Reshaping an antibody against a bacterial DUF2187 family protein

The starting design was an antibody Fv, a heavy and a light variable domain, sitting against a group of strands and neighbouring loops on a bacterial DUF2187 family protein. Every structure and outcome described here was computed, so anything said about binding is a prediction.

Target sequence: EILIRREGTTMPEEQPTPPPPVEVGAIVKINAGEDKGEEAKVIAVYTNSVAVELNKMQKNGTLARTVLSHKEYSKK

Starting design: VH: EVQLVESGGGLVQPGGSLRLSCAASGFTFSSYGMSWVRQAPGKGLEWVANIKSDGSKTYYLDSLKGRFTISRDNAKNSLYLQMNSLRAEDTAVYYCARSSDYGPDVYDPWGQGTLVTVSS VL: DIQMTQSPSSLSASVGDRVTITCRASQGIKLFLAWYQQKPGKAPKLLLYAISHLASGVPSRFSGSGSGTDFTLTISSLQPEDFATYYCQQSLSIPFTFGQGTKVEIK

Predicted complex (target, then binder):
């Protein structure tokens, strides 16, 4: 069975690892750093962190991207 | 096997237009963001445009806005690039690229490319 | 725009050599750094994402490191099939810029 890192899907693990704390597409609340208190959408899940998009429009017309360790956000 | 096959390249005069197509197979096309990346002969890679999986948003290299339009037809598993008012500096191999399973705008796989030559 | 500058532009190396390619971003790009391999006449192929994670099927002799603005691709023991051009790419902010490339040639 294949896991895919897209909205609503998961990618198969290549070796035993703990399940990720969130899935791509989830909304999280940021608990630390300069964006504390903001909500963000998970766009990628890595071993020790997630990449997220914030609801902050940049000058170039895209949403800001940042990285949070798994300790720096909570599920909503 | 995931495949992306570009077509529609060719020789065109400055000021002309071309429409590039990319046929996707081997994956659920509507689940992935797609991009065009180009490479002038003997030069490096340059991002052109991307489009969200549902077609709801498009983004472009600023210098190409108004001349190039990215679009997709999820029912036909196809990505398009309409190129208008072509200039010599648009001469390049144009690659269709899928956003990877590892995150958006990290590209895996790429098509083999289609050559666009803009010359008198 | 975030500029990506690779060093060196080209290098010659022998099979078995350790090869190091650097990539510098004009501003911090966090984990949003990928590396691609391109052989002549072929499409690029993803090697690494998020600085140091190997894409599926990529041999373990490839590794990535770095943080902030400075990043390195290392090939621990160069193989004949590794002669290619390598590109770094940032995916933090549009335009999603690539480095100018580093050509690795056989000595």
């Amino acid at each position: 069975e294949i896991l895919i890192r897209r909205e609503g899907t998961t990618m198969p693990e290549e070796q035993p690892t703990p399940p990720p704390p969130v899935e791509v597409g989830a909304i999280v609340k940021i608990n630390a750093g300069e964006d504390k208190g903001e909500e963000a959408k998970v766009i990628a899940v890595y071993t020790n962190s997630v990449a997220v998009e914030l609801n902050k429009m940049q000058k170039n017309g895209t949403l800001a991207r940042t990285v949070l360790s798994h300790k720096e956000y909570s599920k909503k | 096997e995931v495949q992306l096959v570009e077509s529609g390249g060719g020789l065109v005069q400055p000021g002309g237009s071309l429409r590039l197509s990319c046929a996707a197979s081997g994956f659920t096309f509507s689940s992935y963001g797609m991009s065009w990346v180009r490479q002038a002969p003997g030069k490096g890679l340059e991002w052109v445009a991307n489009i969200k999986s549902d077609g709801s948003k498009t983004y472009y290299l600023d210098s190409l806005k108004g001349r190039f339009t990215i679009s997709r037809d999820n029912a036909k598993n196809s990505l398009y690039l309409q190129m208008n008012s072509l200039r010599a500096e648009d001469t390049a191999v144009y690659y269709c690229a899928r956003s990877s399973d590892y995150g958006p705008d990290v590209y895996d796989p790429w098509g083999q490319g289609t050559l666009v030559t803009v010359s008198s | 725009d975030i500029q990506m500058t690779q060093s060196p532009s080209s290098l010659s190396a022998s099979v078995g050599d350790r090869v190091t390619i650097t990539c510098r971003a004009s501003q911090g790009i966090k984990l949003f750094l990928a590396w691609y391999q391109q052989k002549p006449g072929k499409a690029p192929k993803l090697l690494l994402y998020a600085i140091s994670h190997l894409a599926s099927g990529v041999p373990s002799r490839f590794s990535g490191s770095g943080s902030g603005t400075d990043f390195t691709l290392t090939i621990s023991s160069l193989q004949p099939e590794d002669f290619a051009t390598y590109y770094c790419q940032q995916s933090l902010s549009i335009p999603f810029t690539f480095g100018q490339g580093t050509k690795v040639e056989i000595k």

Residues are numbered sequentially along each chain, without an antibody numbering scheme. The light chain made most of the contacts, with Phe32 lying across the target's strands, Tyr49 and Ala50 against target Tyr46, and Lys30 hydrogen bonded to target Thr66. Both chains met target Arg65, where heavy Asp105 formed a salt bridge.

The first mutant changed heavy Ser100 to Thr and light Ile94 to Leu. Ser100 had no lasting contact with the target, while Ile94 rested on target Asn60 and Thr62. It underperformed the starting design in silico. Thr100 stayed out of contact, and Leu94 kept Thr62 but met Asn60 through a backbone hydrogen bond in place of packing. Moving the side chain's branch point may have loosened the fit, though either change could be responsible.

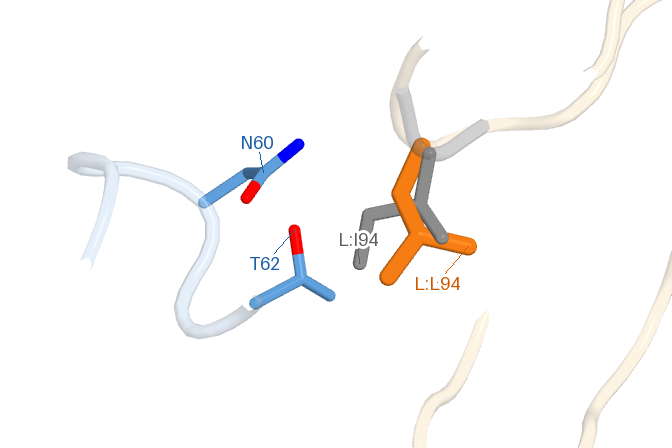
Light Ile94 to Leu beside target Asn60 and Thr62, with the old side chain gray, the new one orange and target residues blue. The close-ups each come from a single predicted structure, whose polar contacts are dashed; a bond that most other predictions lack is treated as absent in the text.

Next came heavy Asp101 to Ser and heavy Tyr102 to His. Asp101 grazed target Arg5 and Arg6, and the backbone of Tyr102 hydrogen bonded to target Tyr46. The mutant performed about the same, and the starting design was retained. The antibody shifted and Ser101 made no lasting contact, but His102 kept the bond, plausibly because a backbone interaction needs no particular ring.

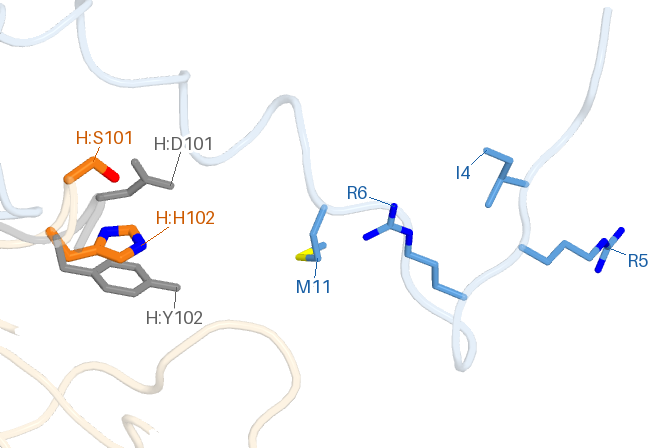
Heavy Tyr102 to His and Asp101 to Ser, with target Ile4, Arg5, Arg6 and Met11.

Heavy Ser100 to Leu was combined with light Tyr49 to Thr, Ser91 to Pro and Phe96 to Asn. Ser100 was off the interface, Tyr49 leaned on target Tyr46, Ser91 bonded through its backbone to target Arg65, and Phe96 brushed that arginine. The modelled interface deteriorated, and the antibody could not be placed reliably. Losing aromatic surface or constraining the loop with proline could each have contributed.

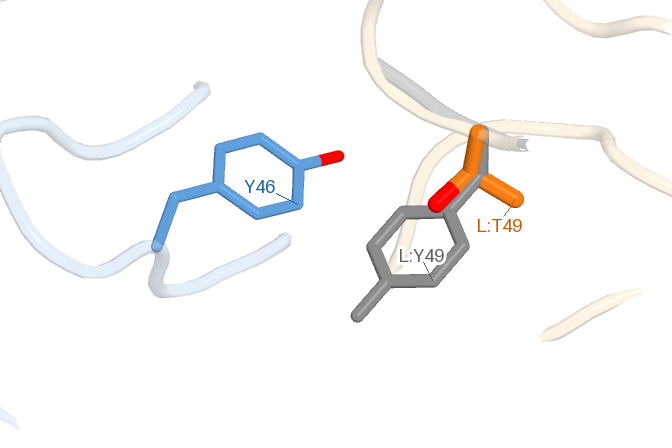
Light Tyr49 to Thr beside target Tyr46, overlaid on the earlier design's pose.

Another mutant carried heavy Asp101 to Leu and Asp105 to Asn, with light Leu92 to Gly and Ile94 to Val. Asp101 skimmed target Arg5 and Arg6, Asp105 and Leu92 both engaged target Arg65, and Ile94 met target Asn60 and Thr62. It underperformed badly, with no dependable binding position. A likely factor is that Arg65 lost both a countercharge and a nonpolar neighbour.

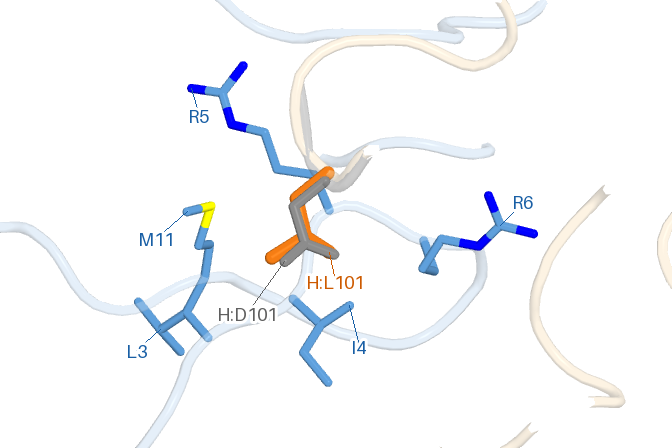
Heavy Asp101 to Leu near target Arg5, Arg6 and Met11, overlaid on the earlier design's pose.

Heavy Tyr102 to Phe was paired with light Leu92 to Phe. The tyrosine's backbone bonded to target Tyr46, and the leucine lay against target Arg65. This mutant underperformed, and its placement was uncertain. Phe102 has the same backbone to offer, so crowding by a rigid ring at light 92 is a reasonable suspicion, though an untested one.

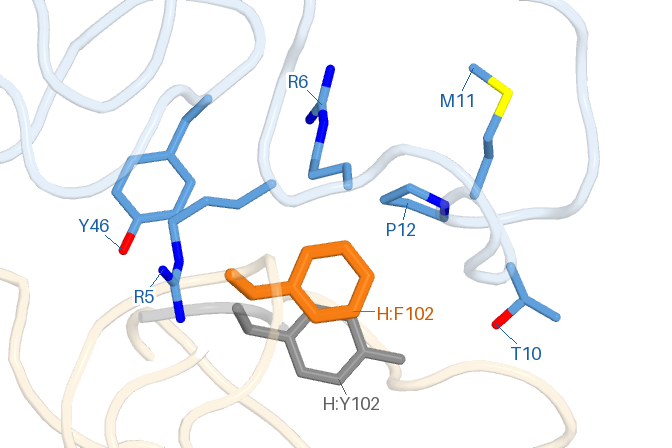
Heavy Tyr102 to Phe, with target Arg5, Arg6, Met11, Pro12 and Tyr46.

Heavy Tyr59, which covered target Thr62, was changed to His, while light Ser93, at the fringe of target Gln58 and Asn60, became Arg. The modelled interface deteriorated and no trustworthy arrangement emerged. Histidine may offer Thr62 too little surface, or the long, charged arginine may fit poorly beside that loop.

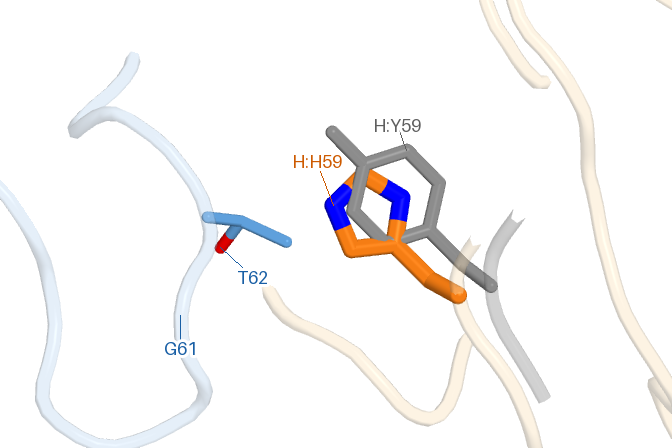
Heavy Tyr59 to His beside target Gly61 and Thr62.

The next mutant changed heavy Asp101 to Asn and Val106 to Ile, and light His53 to Glu and Leu54 to Phe. Asp101 made only glancing contact with target Arg5 and Arg6, as did His53 with target Thr47, and the other two had no stable contacts. It outperformed the starting design by a wide margin in silico, and all four changes were carried forward.

Glu53 hydrogen bonded to both the side chain and the backbone of Thr47. The antibody settled differently, bringing light Leu31 onto target Tyr46 while heavy Tyr102 lost its bond there. A carboxylate is well suited to accepting bonds from a hydroxyl and a backbone amide, making Glu53 the most visible explanation. The other three new residues stayed off the target but could have helped by shaping their loops.

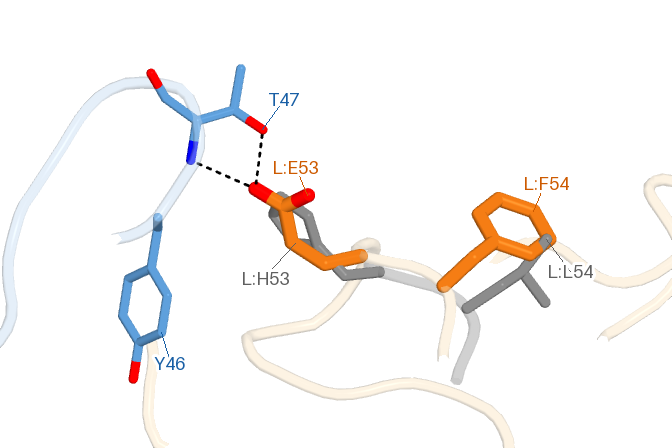
Light His53 to Glu and Leu54 to Phe, with target Tyr46 and Thr47.

On this new background, light Tyr49 to Phe was tried with light Leu92 to Ile. The old residues sat against target Tyr46 and Arg65, respectively. The mutant fell far short of the best design so far. Phe49 still met Tyr46, but Ile92 hardly reached Arg65. Light Leu31 left Tyr46 and light Lys30 lost a bond to the backbone of Arg65, although light Ile94 gained a backbone bond to target Asn60. Even these conservative changes seem to have disturbed a close fit.

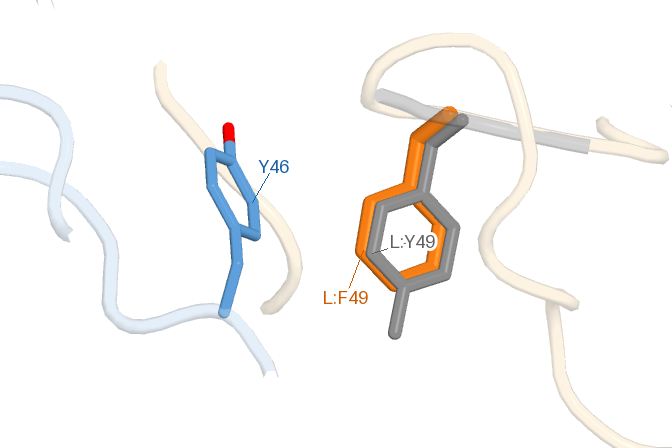
Light Tyr49 to Phe beside target Tyr46.

Four light chain changes followed: Glu53 to Leu, Ser91 to Tyr, Leu92 to Val and Phe96 to Ser. Glu53 bonded to target Thr47, while the other three bordered target Arg65 through a backbone bond, packing and a faint touch, respectively. The modelled interface deteriorated sharply, leaving no credible complex. Leucine cannot make glutamate's side chain bonds, and the surroundings of Arg65 changed too, so the damage may have come from both places.

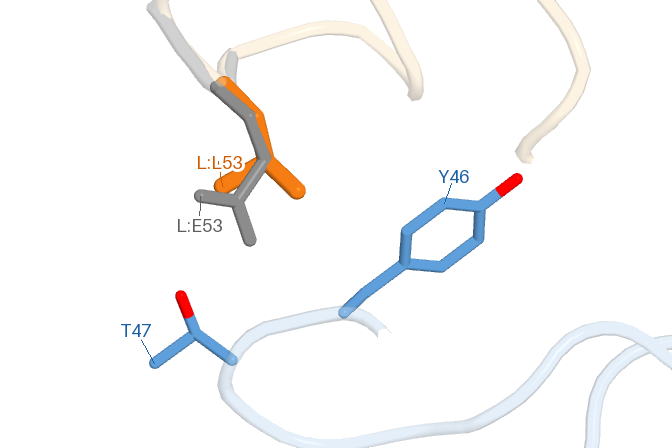
Light Glu53 to Leu with target Tyr46 and Thr47, overlaid on the earlier design's pose.

Heavy Pro104 to Asp came with light Ser91 to Ile. The proline rested on target Ile43 and Arg65, and the serine's backbone bonded to Arg65. This mutant outperformed the best design so far and replaced it.

Asp104 stayed against Ile43 and added a hydrogen bond between their backbones, perhaps using the amide hydrogen that proline lacks. Ile91 preserved the backbone bond to Arg65. Light Ser93 and Ile94 gained bonds to target Asn60, while light Lys30 lost its bond to the Arg65 backbone and heavy Lys52 came close to that like-charged arginine. The added bonds may have outweighed these costs, though neither change was tested alone.

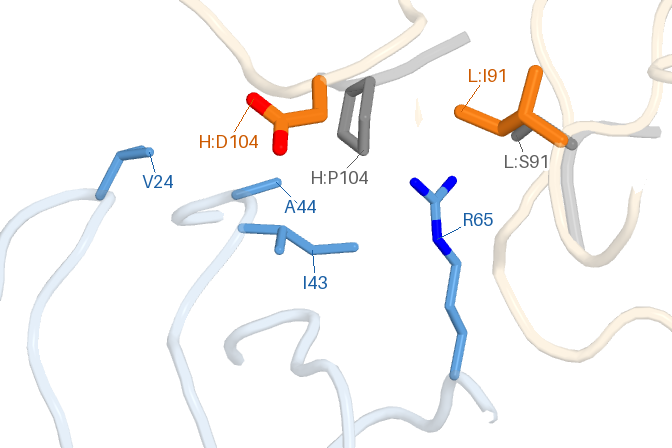
Heavy Pro104 to Asp and light Ser91 to Ile, with target Val24, Ile43, Ala44 and Arg65.

Light Leu31 to Lys and Ala50 to Val were then made together. Both old residues touched target Tyr46, and Leu31 also reached target Val67. The mutant underperformed by a large margin. Val50 kept Tyr46, but Lys31 held only Val67, and the antibody moved enough to part heavy Asp104 from target Ile43. Renewed contacts from light Lys30 and the withdrawal of heavy Lys52 from target Arg65 did not compensate. Added charge or bulk probably sat poorly beside the Tyr46 ring.

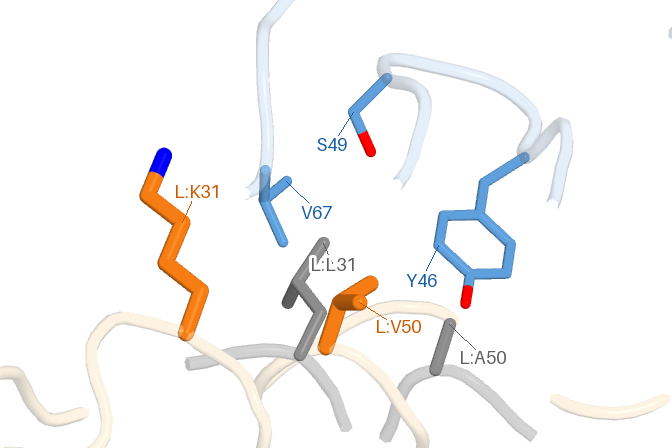
Light Leu31 to Lys and Ala50 to Val, with target Tyr46, Ser49 and Val67.

Another pair was light Ala50 to Met and Glu53 to Leu. Ala50 sat against target Tyr46, and Glu53 both touched and bonded to target Thr47. The modelled interface deteriorated severely, and the prediction found no convincing placement. Methionine may have overfilled a small space just as the bonds to Thr47 were removed.

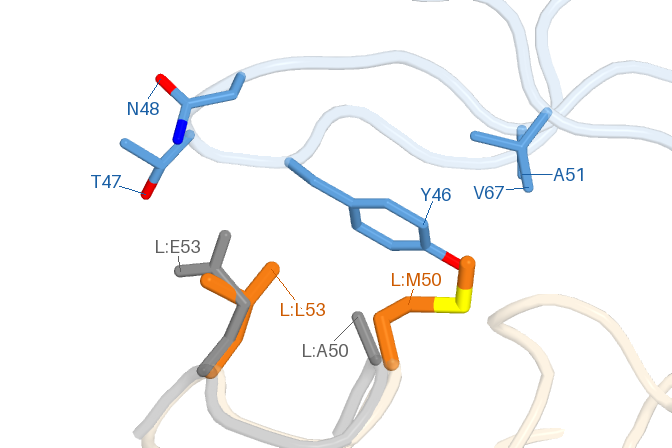
Light Glu53 to Leu and Ala50 to Met near target Tyr46, Thr47 and Val67, overlaid on the earlier design's pose.

Heavy Tyr59 to Lys and Asp104 to Glu were combined with light Phe32 to Tyr and Tyr49 to Ile. In that order, the old residues met target Thr62, Ile43, the patch of Ala51, Arg65, Thr66 and Val67, and Tyr46. The result underperformed heavily, with no reliable view of its contacts. So much of the interface changed that no single cause can be picked out.

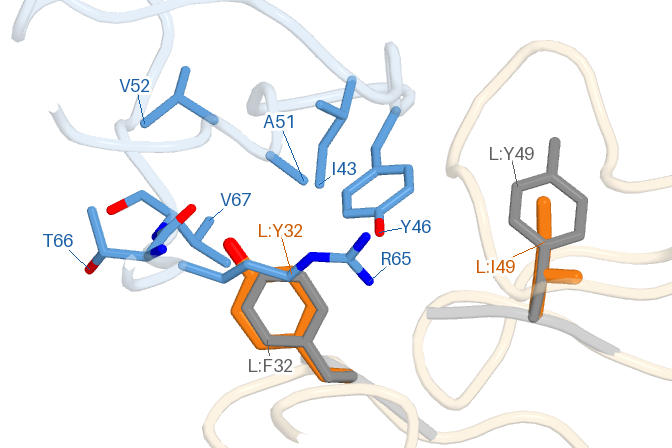
Light Phe32 to Tyr and Tyr49 to Ile near target Tyr46, Ala51, Arg65 and Val67, overlaid on the earlier design's pose.

A further mutant changed light Leu31 to Pro, Phe32 to Leu, Tyr49 to Leu and Ile94 to Glu. The first three covered the target from Tyr46 across to Arg65 and Val67, and Ile94 met target Asn60 and Thr62. It did far worse in silico and could not be positioned with confidence. Removing two aromatic rings and introducing a proline and a charge probably gave up too much of the matching surface.

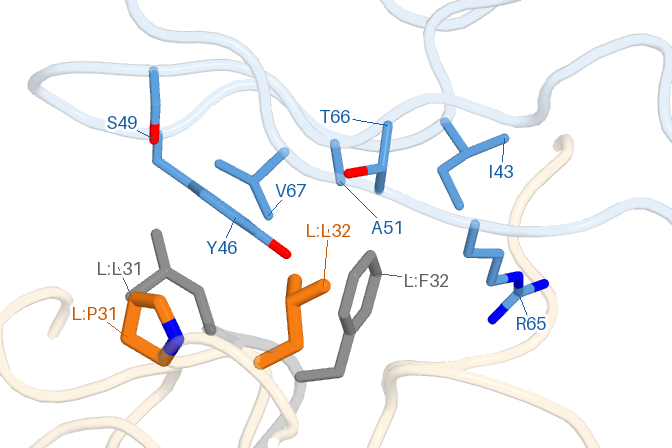
Light Phe32 to Leu and Leu31 to Pro near target Tyr46, Ala51, Arg65 and Val67, overlaid on the earlier design's pose.

Heavy Gly103, which brushed target Ile43 and Ala44, became Tyr, and light Phe32, spanning target Ala51, Arg65, Thr66 and Val67, became Asp. The modelled interface deteriorated greatly, and the arrangement was left unresolved. Although aspartate might seem a partner for Arg65, it cannot cover the nonpolar patch as a ring does, and tyrosine may not fit where glycine did.

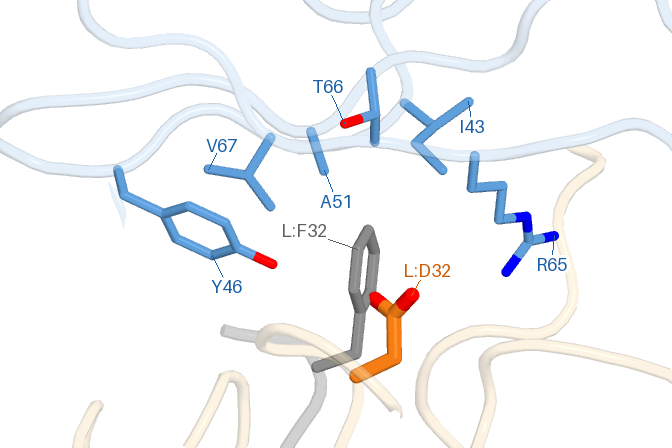
Light Phe32 to Asp, with target Ile43, Tyr46, Ala51, Arg65, Thr66 and Val67.

Heavy Ser99 to Asp was paired with light Ser93 to Thr. Ser99 had no regular target contact, and Ser93 hydrogen bonded to target Asn60. The modelled interface improved, and both changes were kept. Thr93 bonded to target Gln58 as well as Asn60, perhaps because its methyl group helps orient the hydroxyl. Asp99 remained off the target, so the contacts do not explain any part it played.

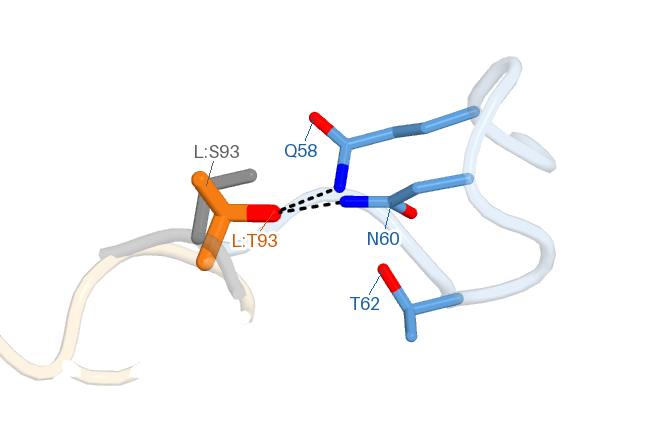
Light Ser93 to Thr, with target Gln58, Asn60 and Thr62.

Heavy Gly103 to Met was tried with light Leu92 to Tyr. The glycine skirted target Val24, Ile43 and Ala44, and the leucine lay along target Arg65. This mutant greatly underperformed the best design so far and yielded no dependable complex. Both changes add bulk close to the target, so crowding is a plausible cause.

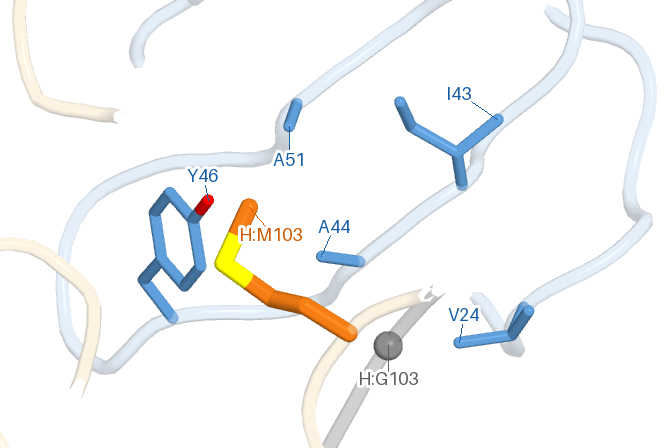
Heavy Gly103 to Met near target Val24, Ile43 and Ala44, overlaid on the earlier design's pose.

The best design overall was therefore the one that introduced heavy Asp99 and light Thr93. It also carried heavy Asn101, Asp104 and Ile106, and light Glu53, Phe54 and Ile91. It far outperformed the start in silico, and its interface was predicted with confidence.

Final design: VH: EVQLVESGGGLVQPGGSLRLSCAASGFTFSSYGMSWVRQAPGKGLEWVANIKSDGSKTYYLDSLKGRFTISRDNAKNSLYLQMNSLRAEDTAVYYCARDSNYGDDIYDPWGQGTLVTVSS VL: DIQMTQSPSSLSASVGDRVTITCRASQGIKLFLAWYQQKPGKAPKLLLYAISEFASGVPSRFSGSGSGTDFTLTISSLQPEDFATYYCQQILTIPFTFGQGTKVEIK

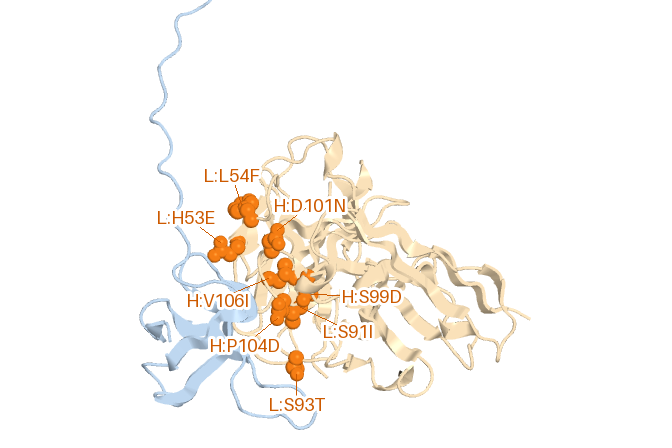
The final complex, with the target pale blue, the binder pale orange and side chains that differ from the start as orange spheres.

For this target, the predictions favor a close nonpolar fit edged with hydrogen bonds. Light Phe32 supplies a ring over target Ala51, Arg65, Thr66 and Val67, while light Leu31, Tyr49 and the small Ala50 surround target Tyr46. Target Arg65 is served by a negative charge at heavy 105, a leucine at light 92 and the backbone of light 91.

At the edges, the favored partners are a carboxylate at light 53 for target Thr47, a small hydroxyl side chain at light 93 for target Gln58 and Asn60, and light Ile94 and heavy Tyr59 against target Thr62. Light Lys30 bonds to target Thr66, and the backbones of heavy Tyr102 and Asp104 pair with those of target Val45 and Ile43.

The predictions argue against enlarging heavy Gly103 or light Ala50, making light 53 nonpolar, or replacing light Phe32, Tyr49 or Leu92, even with close relatives. Because every mutant combined changes, these are patterns across the designs, and the contribution of each position remains an inference.